Q: What is the target, and where does the antibody sit?

A: It is a phosphopantetheine-binding protein from Actinomycetes. The antibody Fv covers an acidic helix, the loop after it and the target's C-terminal end. Every structure and binding verdict here comes from computation, not experiment.

Q: The target sequence is: MDDAVLEKVIRRHLKNLPEDQELAPEASLKELGLDSMKAVELLFDLEDELGIALPDNAMTRETFATPASLKQVLLDAAAVS

The starting Fv is: VH: EVQLQQSGPVLVKPGASVKISCKASGYTFTSYDMHWVRQSNGKSLEWIGRIRPRYGRASYKHNFKDKASLTVDKSSSTAYMELHSLTSEDSAVYYCARFQGGYWGQGTTLTVSS VL: QAVVTQESALTTSPGETVTLTCRSSTGAVTTSNNANWVQEKPDHLFTGLIAGTSNRLPGVPARFSGSLIGDKAALTITGAQTEDEAIYFCALLSNKLWVFGGGTKLTVL

A model of the two together, with the target as the first chain:
């Protein structure tokens, strides 16, 4: 997984992160402006950009809590077969 | 065992529409994209599009967006591709595939002949 | 729009190591292109070998591996076998759309 692409896609859906500020892996995406509508848009954008589908059990609030939690779920989905 | 079973071969006249089915078994249907690919002249592969069964959300290669319509029936774990306004250039073998896992259907031969 | 290019044909011998490559017209292939490798055997028998650049898919022999080599995706068969004679396609994800290469015919003599 290309971390630069993941971060670029996540940033497109955040309202409250200055362009020159680092997106920390533990940062609250909700506090950075990821509301429920943006979370759905982020999900579709990530799945299209990375070419993977998230499994049903990964569609949780914890998944979208931080960049790290989202990355881990995406890595797990990419490895599953 | 994951299996993708496609509907049988189809012979139609130009201008017709056809609907090809792909029944999935052996896995959770809503957890993976279903892709559609065609092979013309036994050589090249063209990606047509994919559908995300959980949401019914489809994406298409630009030249297929008016040619193909992708749908699913979650209750039967079956994906469908409808092909419209067929011409002889659409004659090919059509495949459904789950790229995650590397599973392909057996193919559906479509012959468009006057 | 991306064009994906593969060797049209390669010849190897049983026991040899052979590498097939997959190039994108839009630039270097990265893990973001989610390179997939698919084997076609007679009669229209398609099996996925590699997904996500390097992830060997279920049931695929260990002699198959995927990687990035320079600016290309690569499929390496370490210790080729006669049953590996087949056509190998790569597919790359580019701008949210999948693009197949033209396929490489591998002959094992």
């Amino acid at each position: 997984m290309d971390d630069a692409v993941l971060e670029k896609v996540i940033r497109r859906h955040l309202k409250n992160l200055p362009e020159d500020q680092e997106l920390a892996p533990e940062a609250s995406l909700k506090e950075l402006g990821l509301d429920s509508m943006k979370a759905v848009e982020l999900l579709f954008d990530l799945e299209d950009e990375l070419g993977i589908a998230l499994p049903d059990n990964a569609m949780t609030r914890e998944t979208f809590a931080t960049p790290a939690s989202l990355k881990q779920v995406l890595l797990d989905a990419a490895a599953v077969s | 065992e994951v299996q993708l079973q496609q509907s049988g071969p189809v012979l139609v006249k130009p201008g017709a529409s056809v609907k090809i089915s792909c029944k999935a078994s052996g896995y959770t249907f809503t957890s993976y994209d279903m892709h559609w690919v065609r092979q013309s002249n036994g050589k090249s592969l063209e990606w047509i599009g994919r559908i995300r069964p959980r949401y019914g959300r489809a994406s298409y290669k630009h030249n297929f967006k008016d040619k193909a319509s992708l749908t699913v029936d979650k209750s039967s774990s079956t994906a469908y591709m409808e092909l419209h306004s067929l011409t002889s250039e659409d004659s090919a073998v059509y495949y459904c595939a789950r790229f995650q896992g590397g599973y392909w259907g057996q193919g559906t031969t479509l012959t468009v002949s006057s | 729009q991306a064009v994906v290019t593969q060797e049209s044909a390669l010849t190897t011998s049983p026991g040899e190591t052979v590498t097939l490559t997959c190039r994108s017209s839009t630039g270097a292939v990265t893990t973001s292109n989610n390179a997939n490798w698919v084997q076609e055997k007679p009669d229209h028998l398609f099996t996925g070998l590699i997904a996500g650049t390097s992830n060997r898919l279920p049931g695929v022999p260990a002699r198959f591996s995927g990687s990035l080599i320079g600016d290309k995706a690569a499929l390496t068969i370490t210790g080729a076998q006669t049953e590996d004679e087949a056509i190998y396609f790569c597919a790359l994800l580019s701008n949210k759309l999948w693009v197949f290469g033209g396929g490489t015919k591998l002959t094992v003599l």

How do they meet?

A: Numbering runs sequentially along each chain. HC and LC mark the antibody's heavy and light chains, and unmarked residues are the target's. HC Arg50, HC Arg52, HC Arg54, HC Arg57 and LC Lys96 form salt bridges with target acids, while HC Tyr55 rests on Phe44 and LC Leu93 on Leu50.

Q: What happens with tryptophan in place of LC Leu57?

A: This CDR-L2 leucine has no lasting contact with the target, yet the swap is predicted to be strongly deleterious. The model cannot place the antibody with confidence, and the contacts do not explain why.

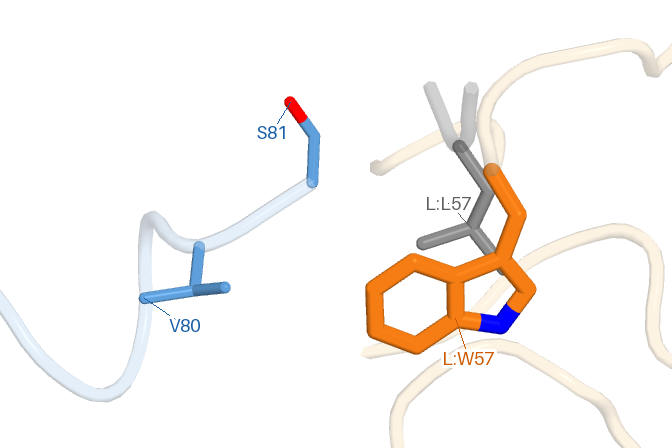
Tryptophan in place of LC Leu57, with Val80 and Ser81; the old side chain is gray, the new one orange and target residues blue. Dashes in these pictures mark polar contacts in a single prediction; only those that persist from model to model count as bonds in the text.

Q: And tyrosine in place of LC Lys96?

A: This CDR-L3 lysine pairs with Asp45 and lies against Asp48 and Glu49, though near the positive Arg12. The calculation strongly disfavors the swap. No reliable pose emerges, suggesting that a positive charge among these acids outweighs any repulsion from Arg12.

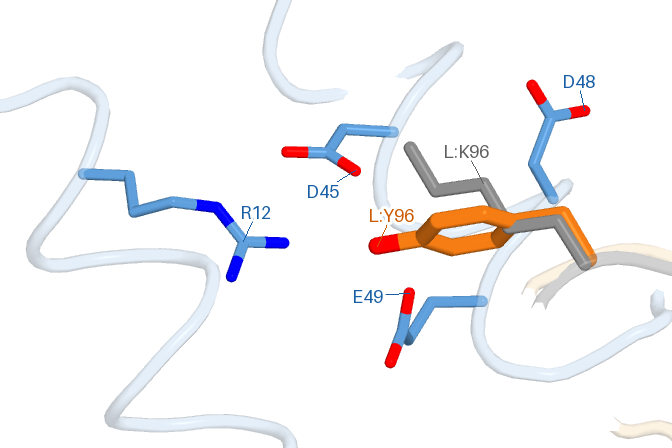
Tyrosine in place of LC Lys96, overlaid on the earlier pose, with Arg12, Asp45, Asp48 and Glu49.

Q: What about phenylalanine in place of HC Asp33?

A: The aspartate, in CDR-H1, only grazes Ala53. The swap is predicted to stabilize the complex greatly, and this design becomes the baseline. The ring settles against Glu47 and Ala53, probably filling spare room while removing a negative charge from beside an acidic surface.

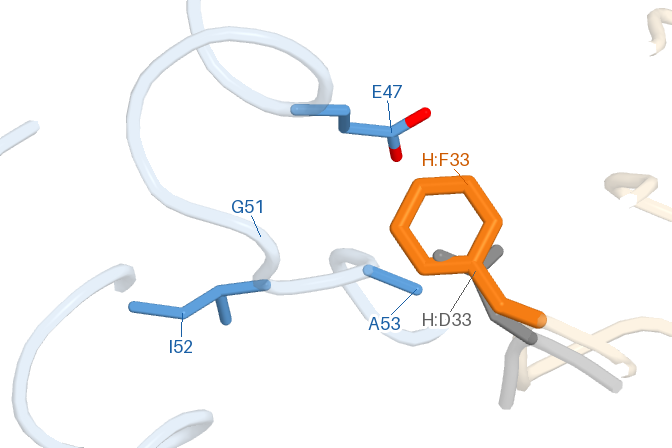
Phenylalanine in place of HC Asp33, with Glu47, Gly51, Ile52 and Ala53.

Q: How does methionine in place of HC Arg54 fare?

A: This CDR-H2 arginine forms a salt bridge with Asp56. The swap is predicted to be neutral, so the baseline stays. Methionine lies against Asp56, and HC Ser31 gains a hydrogen bond to that acid, which may offset the lost bridge.

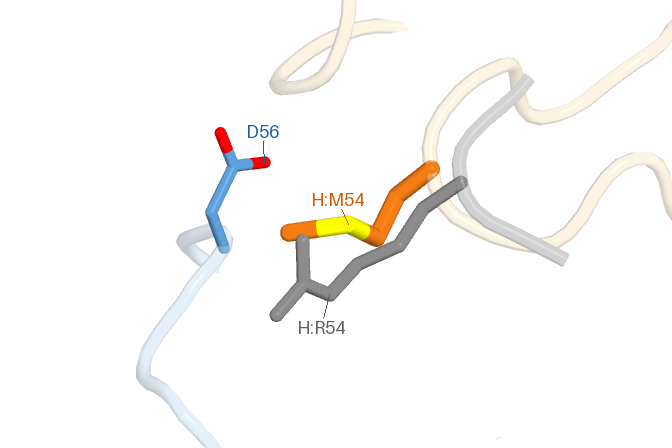
Methionine in place of HC Arg54, with Asp56.

Q: And phenylalanine in place of HC Arg52?

A: In the baseline, this CDR-H2 arginine bridges to Glu47 and Asp56, touches Ala53 and hydrogen-bonds to the Leu54 backbone. The design is less likely to bind, by the model. The antibody adopts a different pose, with the ring on Val40 and Phe44, so the arginine's polar contacts probably help set the orientation.

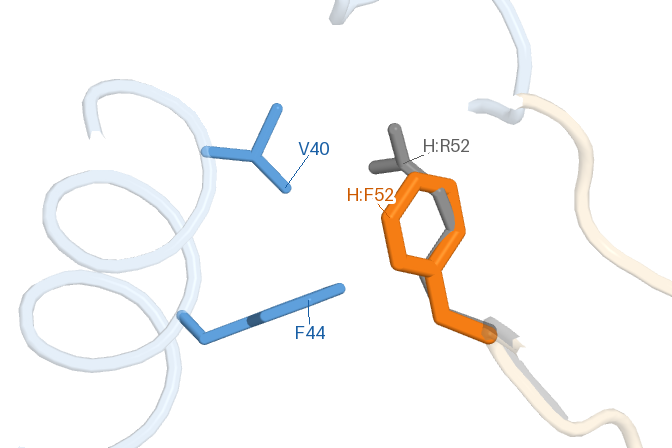
Phenylalanine in place of HC Arg52, with Val40 and Phe44 and the old binder overlaid on the new pose.

Q: What about tryptophan in place of HC Tyr55, with proline in place of HC Gly101?

A: The CDR-H2 tyrosine rests on Leu43 and Phe44, and the CDR-H3 glycine brushes Ser81. The pair is predicted to be deleterious. The new residues keep those contacts, but HC Gln100 loses its hydrogen bond to the Ala53 backbone. Proline may constrain the loop, though neither swap is isolated.

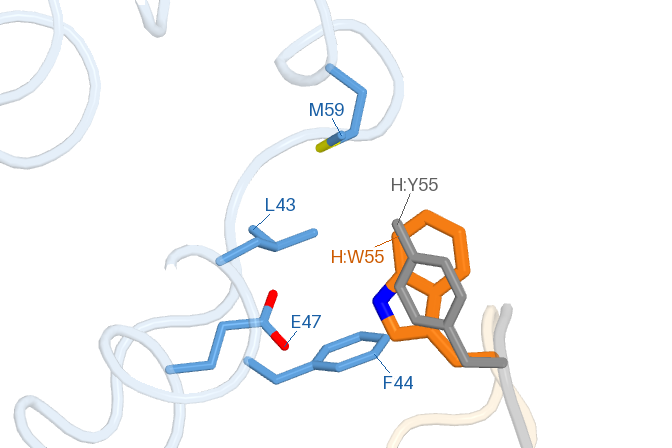
Tryptophan in place of HC Tyr55, with Leu43, Phe44, Glu47 and Met59.

Q: What does isoleucine in place of HC Arg54 do?

A: It removes the salt bridge to Asp56, and the predicted effect is neutral. Isoleucine sits against Asp56 as methionine does, so the charge here seems dispensable. The baseline is unchanged.

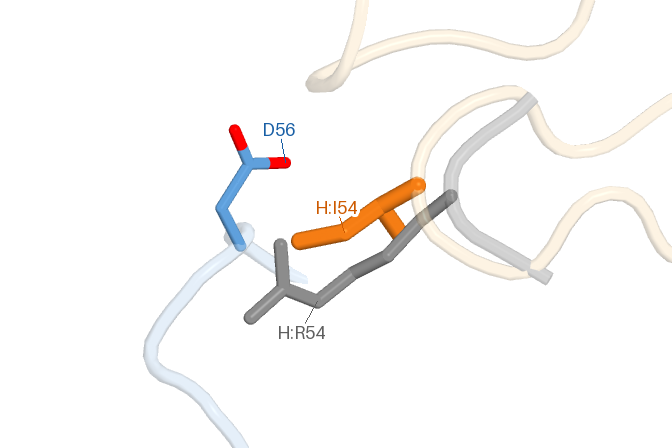
Isoleucine in place of HC Arg54, with Asp56.

Q: And lysine in place of HC Arg57, with isoleucine in place of LC Leu93?

A: The CDR-H2 arginine touches Phe44 and pairs with Asp48, while the CDR-L3 leucine meets Leu50. The swaps are predicted to destabilize the complex. Those contacts survive, but HC Tyr55 slips off Leu43. Side-chain shape may matter even when the chemistry is conserved, and either swap could be responsible.

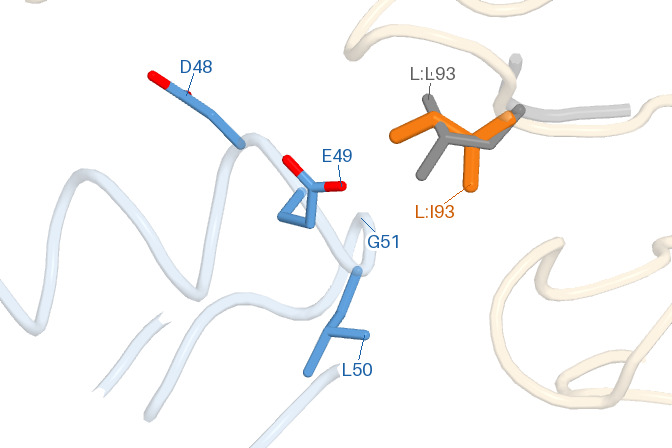
Isoleucine in place of LC Leu93, with Asp48, Glu49, Leu50 and Gly51.

Q: How about tyrosine in place of LC Leu93?

A: The leucine's partner is Leu50, and the calculation disfavors this swap. Tyrosine spreads from Asp48 to Gly51 and hydrogen-bonds to the Asp48 backbone, while LC Asn55 reaches Ala79. However, LC Lys96 leaves both Arg12 and its partner Asp45. Losing that salt bridge may cost more than the added contacts repay.

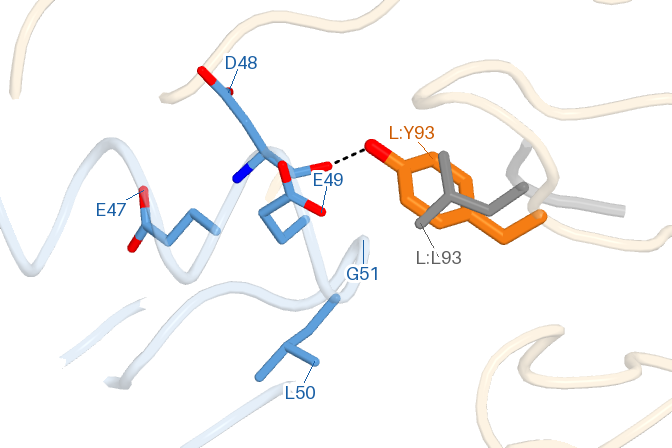
Tyrosine in place of LC Leu93, with Glu47 through Gly51.

Q: What about arginine in place of HC Tyr55, with serine in place of HC Arg57?

A: The tyrosine covers Leu43 and Phe44, and the old arginine engages Phe44 and Asp48. The pair is predicted to be neutral and is not kept. The new arginine touches Phe44, while serine makes no lasting contact. HC Arg52 leaves Ala53, Leu54 and Asp56 for Phe44 and Asp48, perhaps standing in for HC Arg57, and HC Gln100 gains contact with Ile52.

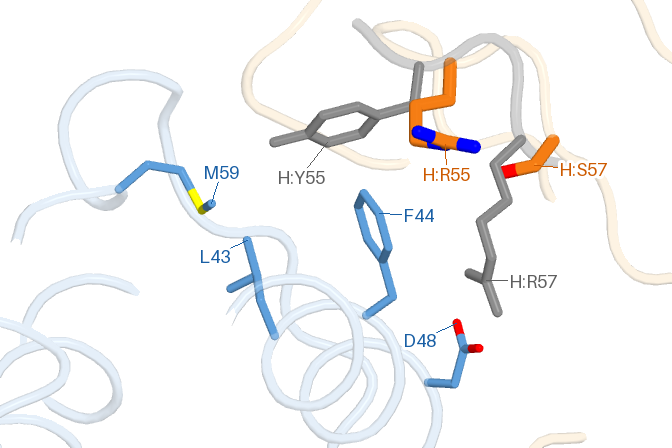
Arginine in place of HC Tyr55 and serine in place of HC Arg57, with Leu43, Phe44 and Asp48.

Q: And tryptophan in place of HC Arg52, with tyrosine in place of LC Thr30?

A: The arginine holds Glu47, Ala53, Leu54 and Asp56, whereas the CDR-L1 threonine just skims Asp2. This design is far less likely to bind, by the model. Tryptophan lies on Ala53 and Leu54 without salt bridges, HC Arg54 takes over the Leu54 backbone bond, and tyrosine likewise skims Asp2. Losing the arginine is the likelier cause, though the swaps are not separated.

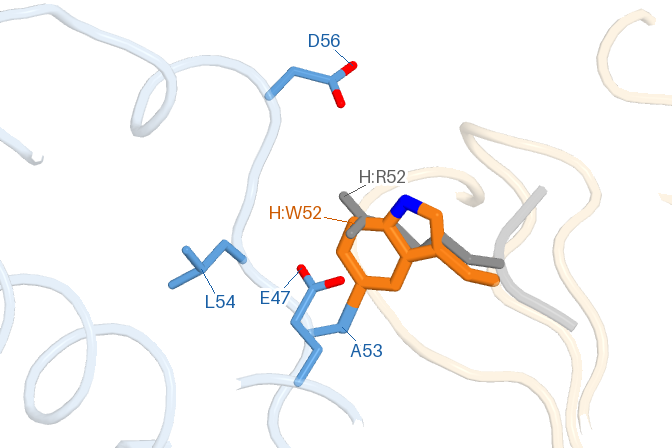
Tryptophan in place of HC Arg52, with Glu47, Ala53, Leu54 and Asp56.

Q: What happens with tryptophan in place of LC Thr31?

A: This CDR-L1 threonine hardly reaches Met1 and Asp2. The calculation is indifferent to the swap, so the baseline stands. Tryptophan finds no consistent partner, suggesting that this edge contributes little.

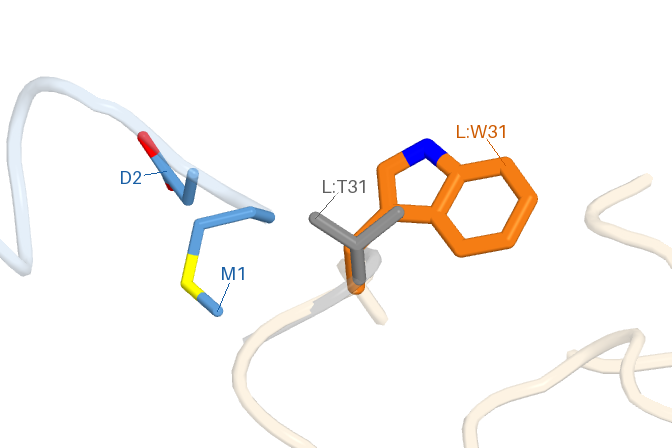
Tryptophan in place of LC Thr31, with Met1 and Asp2.

Q: And phenylalanine in place of HC Tyr55, with leucine in place of HC Gly101?

A: The tyrosine sits on Leu43 and Phe44, and the glycine grazes Ser81. The pair is predicted to be strongly deleterious. Phenylalanine keeps the ring's contacts and adds Met59, while leucine only brushes Val80 and Ser81. HC Gln100 again loses its bond to Ala53, hinting that the loop needs glycine, although neither swap is tested alone.

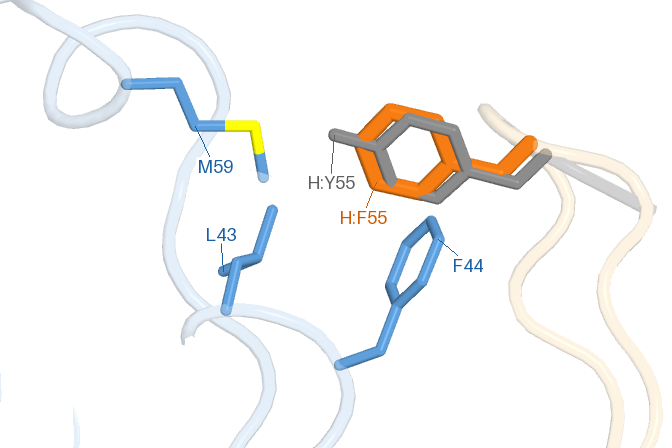
Phenylalanine in place of HC Tyr55, with Leu43, Phe44 and Met59.

Q: How does alanine in place of LC Leu93 fare?

A: Trimming the side chain that meets Leu50 is predicted to destabilize the complex severely. The model finds no dependable pose. Since tyrosine is also disfavored, this spot probably suits a nonpolar side chain of leucine's size.

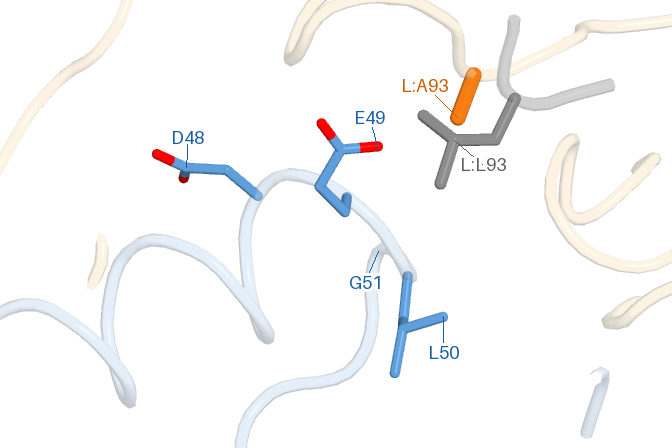
Alanine in place of LC Leu93, with Asp48 through Gly51.

Q: What about histidine in place of HC Tyr32, with valine in place of HC Arg50?

A: The CDR-H1 tyrosine lightly touches Ala53 and Val80, and the CDR-H2 arginine pairs with Asp48. The calculation disfavors the design. Histidine grazes Ala53 and Ser81, and valine has no stable partner. HC Thr30 and HC Arg52 also lose their bonds to Asp56, as does HC Gln100 to Ala53. The polar network seems to loosen, through either swap or both.

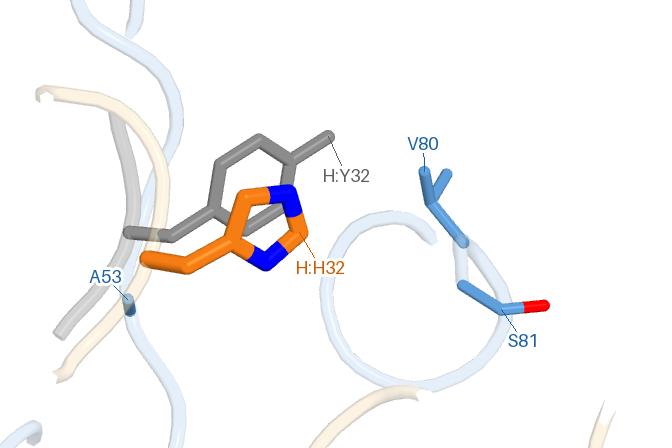
Histidine in place of HC Tyr32, with Ala53, Val80 and Ser81.

Q: And methionine in place of HC Arg54, with phenylalanine in place of HC Tyr55?

A: The arginine pairs with Asp56, and the tyrosine lies on Leu43 and Phe44. The pair is predicted to be beneficial and joins HC Phe33 in the baseline. Both new residues keep those neighbors and reach Met59, while HC Ser31 hydrogen-bonds to Asp56 and HC Tyr32 settles on Val80. Methionine alone is neutral, so the gain probably comes from phenylalanine, or from both together covering this nonpolar patch.

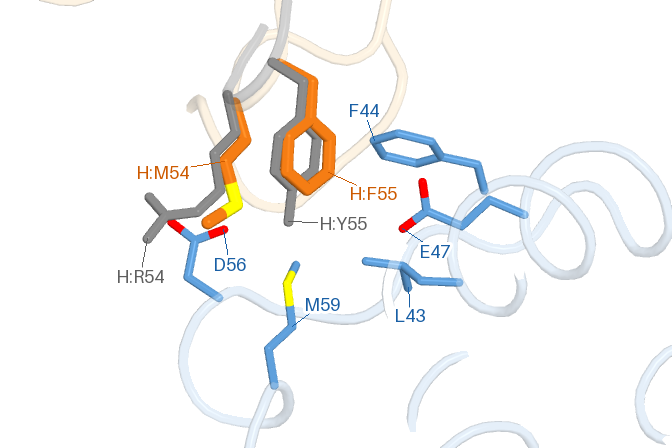
Methionine in place of HC Arg54 and phenylalanine in place of HC Tyr55, with Leu43, Phe44, Asp56 and Met59.

Q: How about threonine in place of LC Asn34, with tyrosine in place of LC Leu93?

A: The CDR-L1 asparagine hydrogen-bonds to the backbone of Leu50, the residue the leucine rests on. The design is less likely to bind, by the model. Threonine scarcely reaches Leu50, while tyrosine bonds to the Asp48 backbone and touches Leu50 and Gly51. LC Lys96 loses Glu49 and, as with tyrosine alone, its bridge to Asp45. Both swaps may contribute.

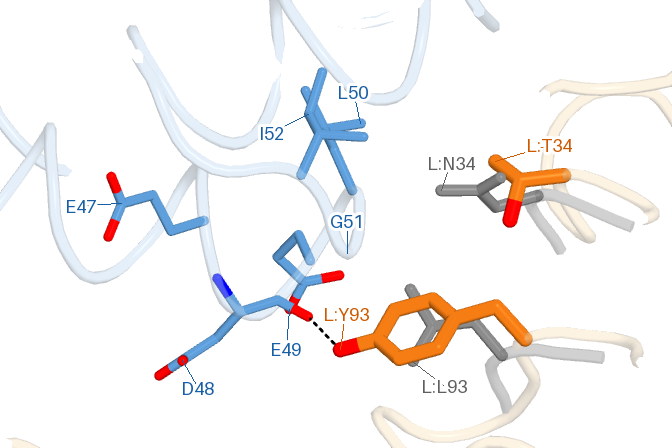
Threonine in place of LC Asn34 and tyrosine in place of LC Leu93, with Glu47 through Ile52.

Q: And aspartate in place of HC Ser31, with phenylalanine in place of HC Tyr32?

A: In CDR-H1, the serine touches Pro55 and hydrogen-bonds to the side chain and backbone of Asp56, while the tyrosine meets Val80. The calculation favors the pair, and both swaps are kept. Aspartate retains Pro55 and the backbone bond, and phenylalanine retains Val80. HC Arg52 now lies against Glu47 but loses its bridge to Asp56, and LC Lys96 loses a bridge to Glu49. These contacts do not readily explain the gain.

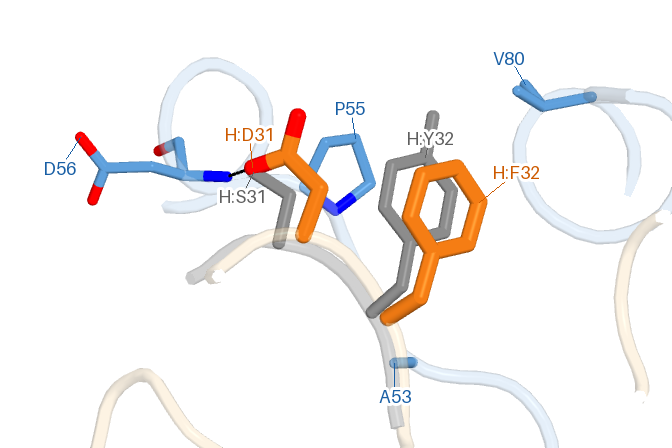
Aspartate in place of HC Ser31 and phenylalanine in place of HC Tyr32, with Pro55, Asp56 and Val80.

Q: Which design is best overall?

A: That one, carrying HC Asp31, HC Phe32, HC Phe33, HC Met54 and HC Phe55. By the model, it is far more likely to bind than the starting Fv, and its interface is predicted with confidence.

Its sequence is: VH: EVQLQQSGPVLVKPGASVKISCKASGYTFTDFFMHWVRQSNGKSLEWIGRIRPMFGRASYKHNFKDKASLTVDKSSSTAYMELHSLTSEDSAVYYCARFQGGYWGQGTTLTVSS VL: QAVVTQESALTTSPGETVTLTCRSSTGAVTTSNNANWVQEKPDHLFTGLIAGTSNRLPGVPARFSGSLIGDKAALTITGAQTEDEAIYFCALLSNKLWVFGGGTKLTVL

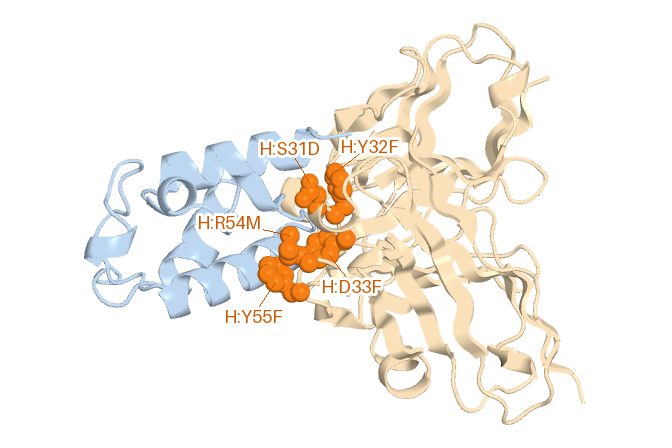
The whole final complex, with the target pale blue, the binder pale orange and side chains that differ from the start as orange spheres.

Q: What does this target want from a binder?

A: The predictions favor positive charges facing the acidic helix: HC Arg52 at Glu47, HC Arg50 and HC Arg57 at Asp48, and LC Lys96 at Asp45. Around them they favor nonpolar packing, above all HC Phe33 against Glu47 and Gly51 through Ala53. HC Phe55, with HC Met54 beside it, suits the patch of Leu43, Phe44 and Met59, and LC Leu93 suits Leu50. HC Gln100 and LC Asn34 supply hydrogen bonds to the target's backbone, and HC Asp31 and HC Phe32 are favored as a pair.

The predictions argue against aromatic rings in place of HC Arg52 or LC Lys96, a much smaller or larger residue in place of LC Leu93, and tryptophan in place of LC Leu57. They also lean toward keeping HC Gly101, although that rests only on paired swaps.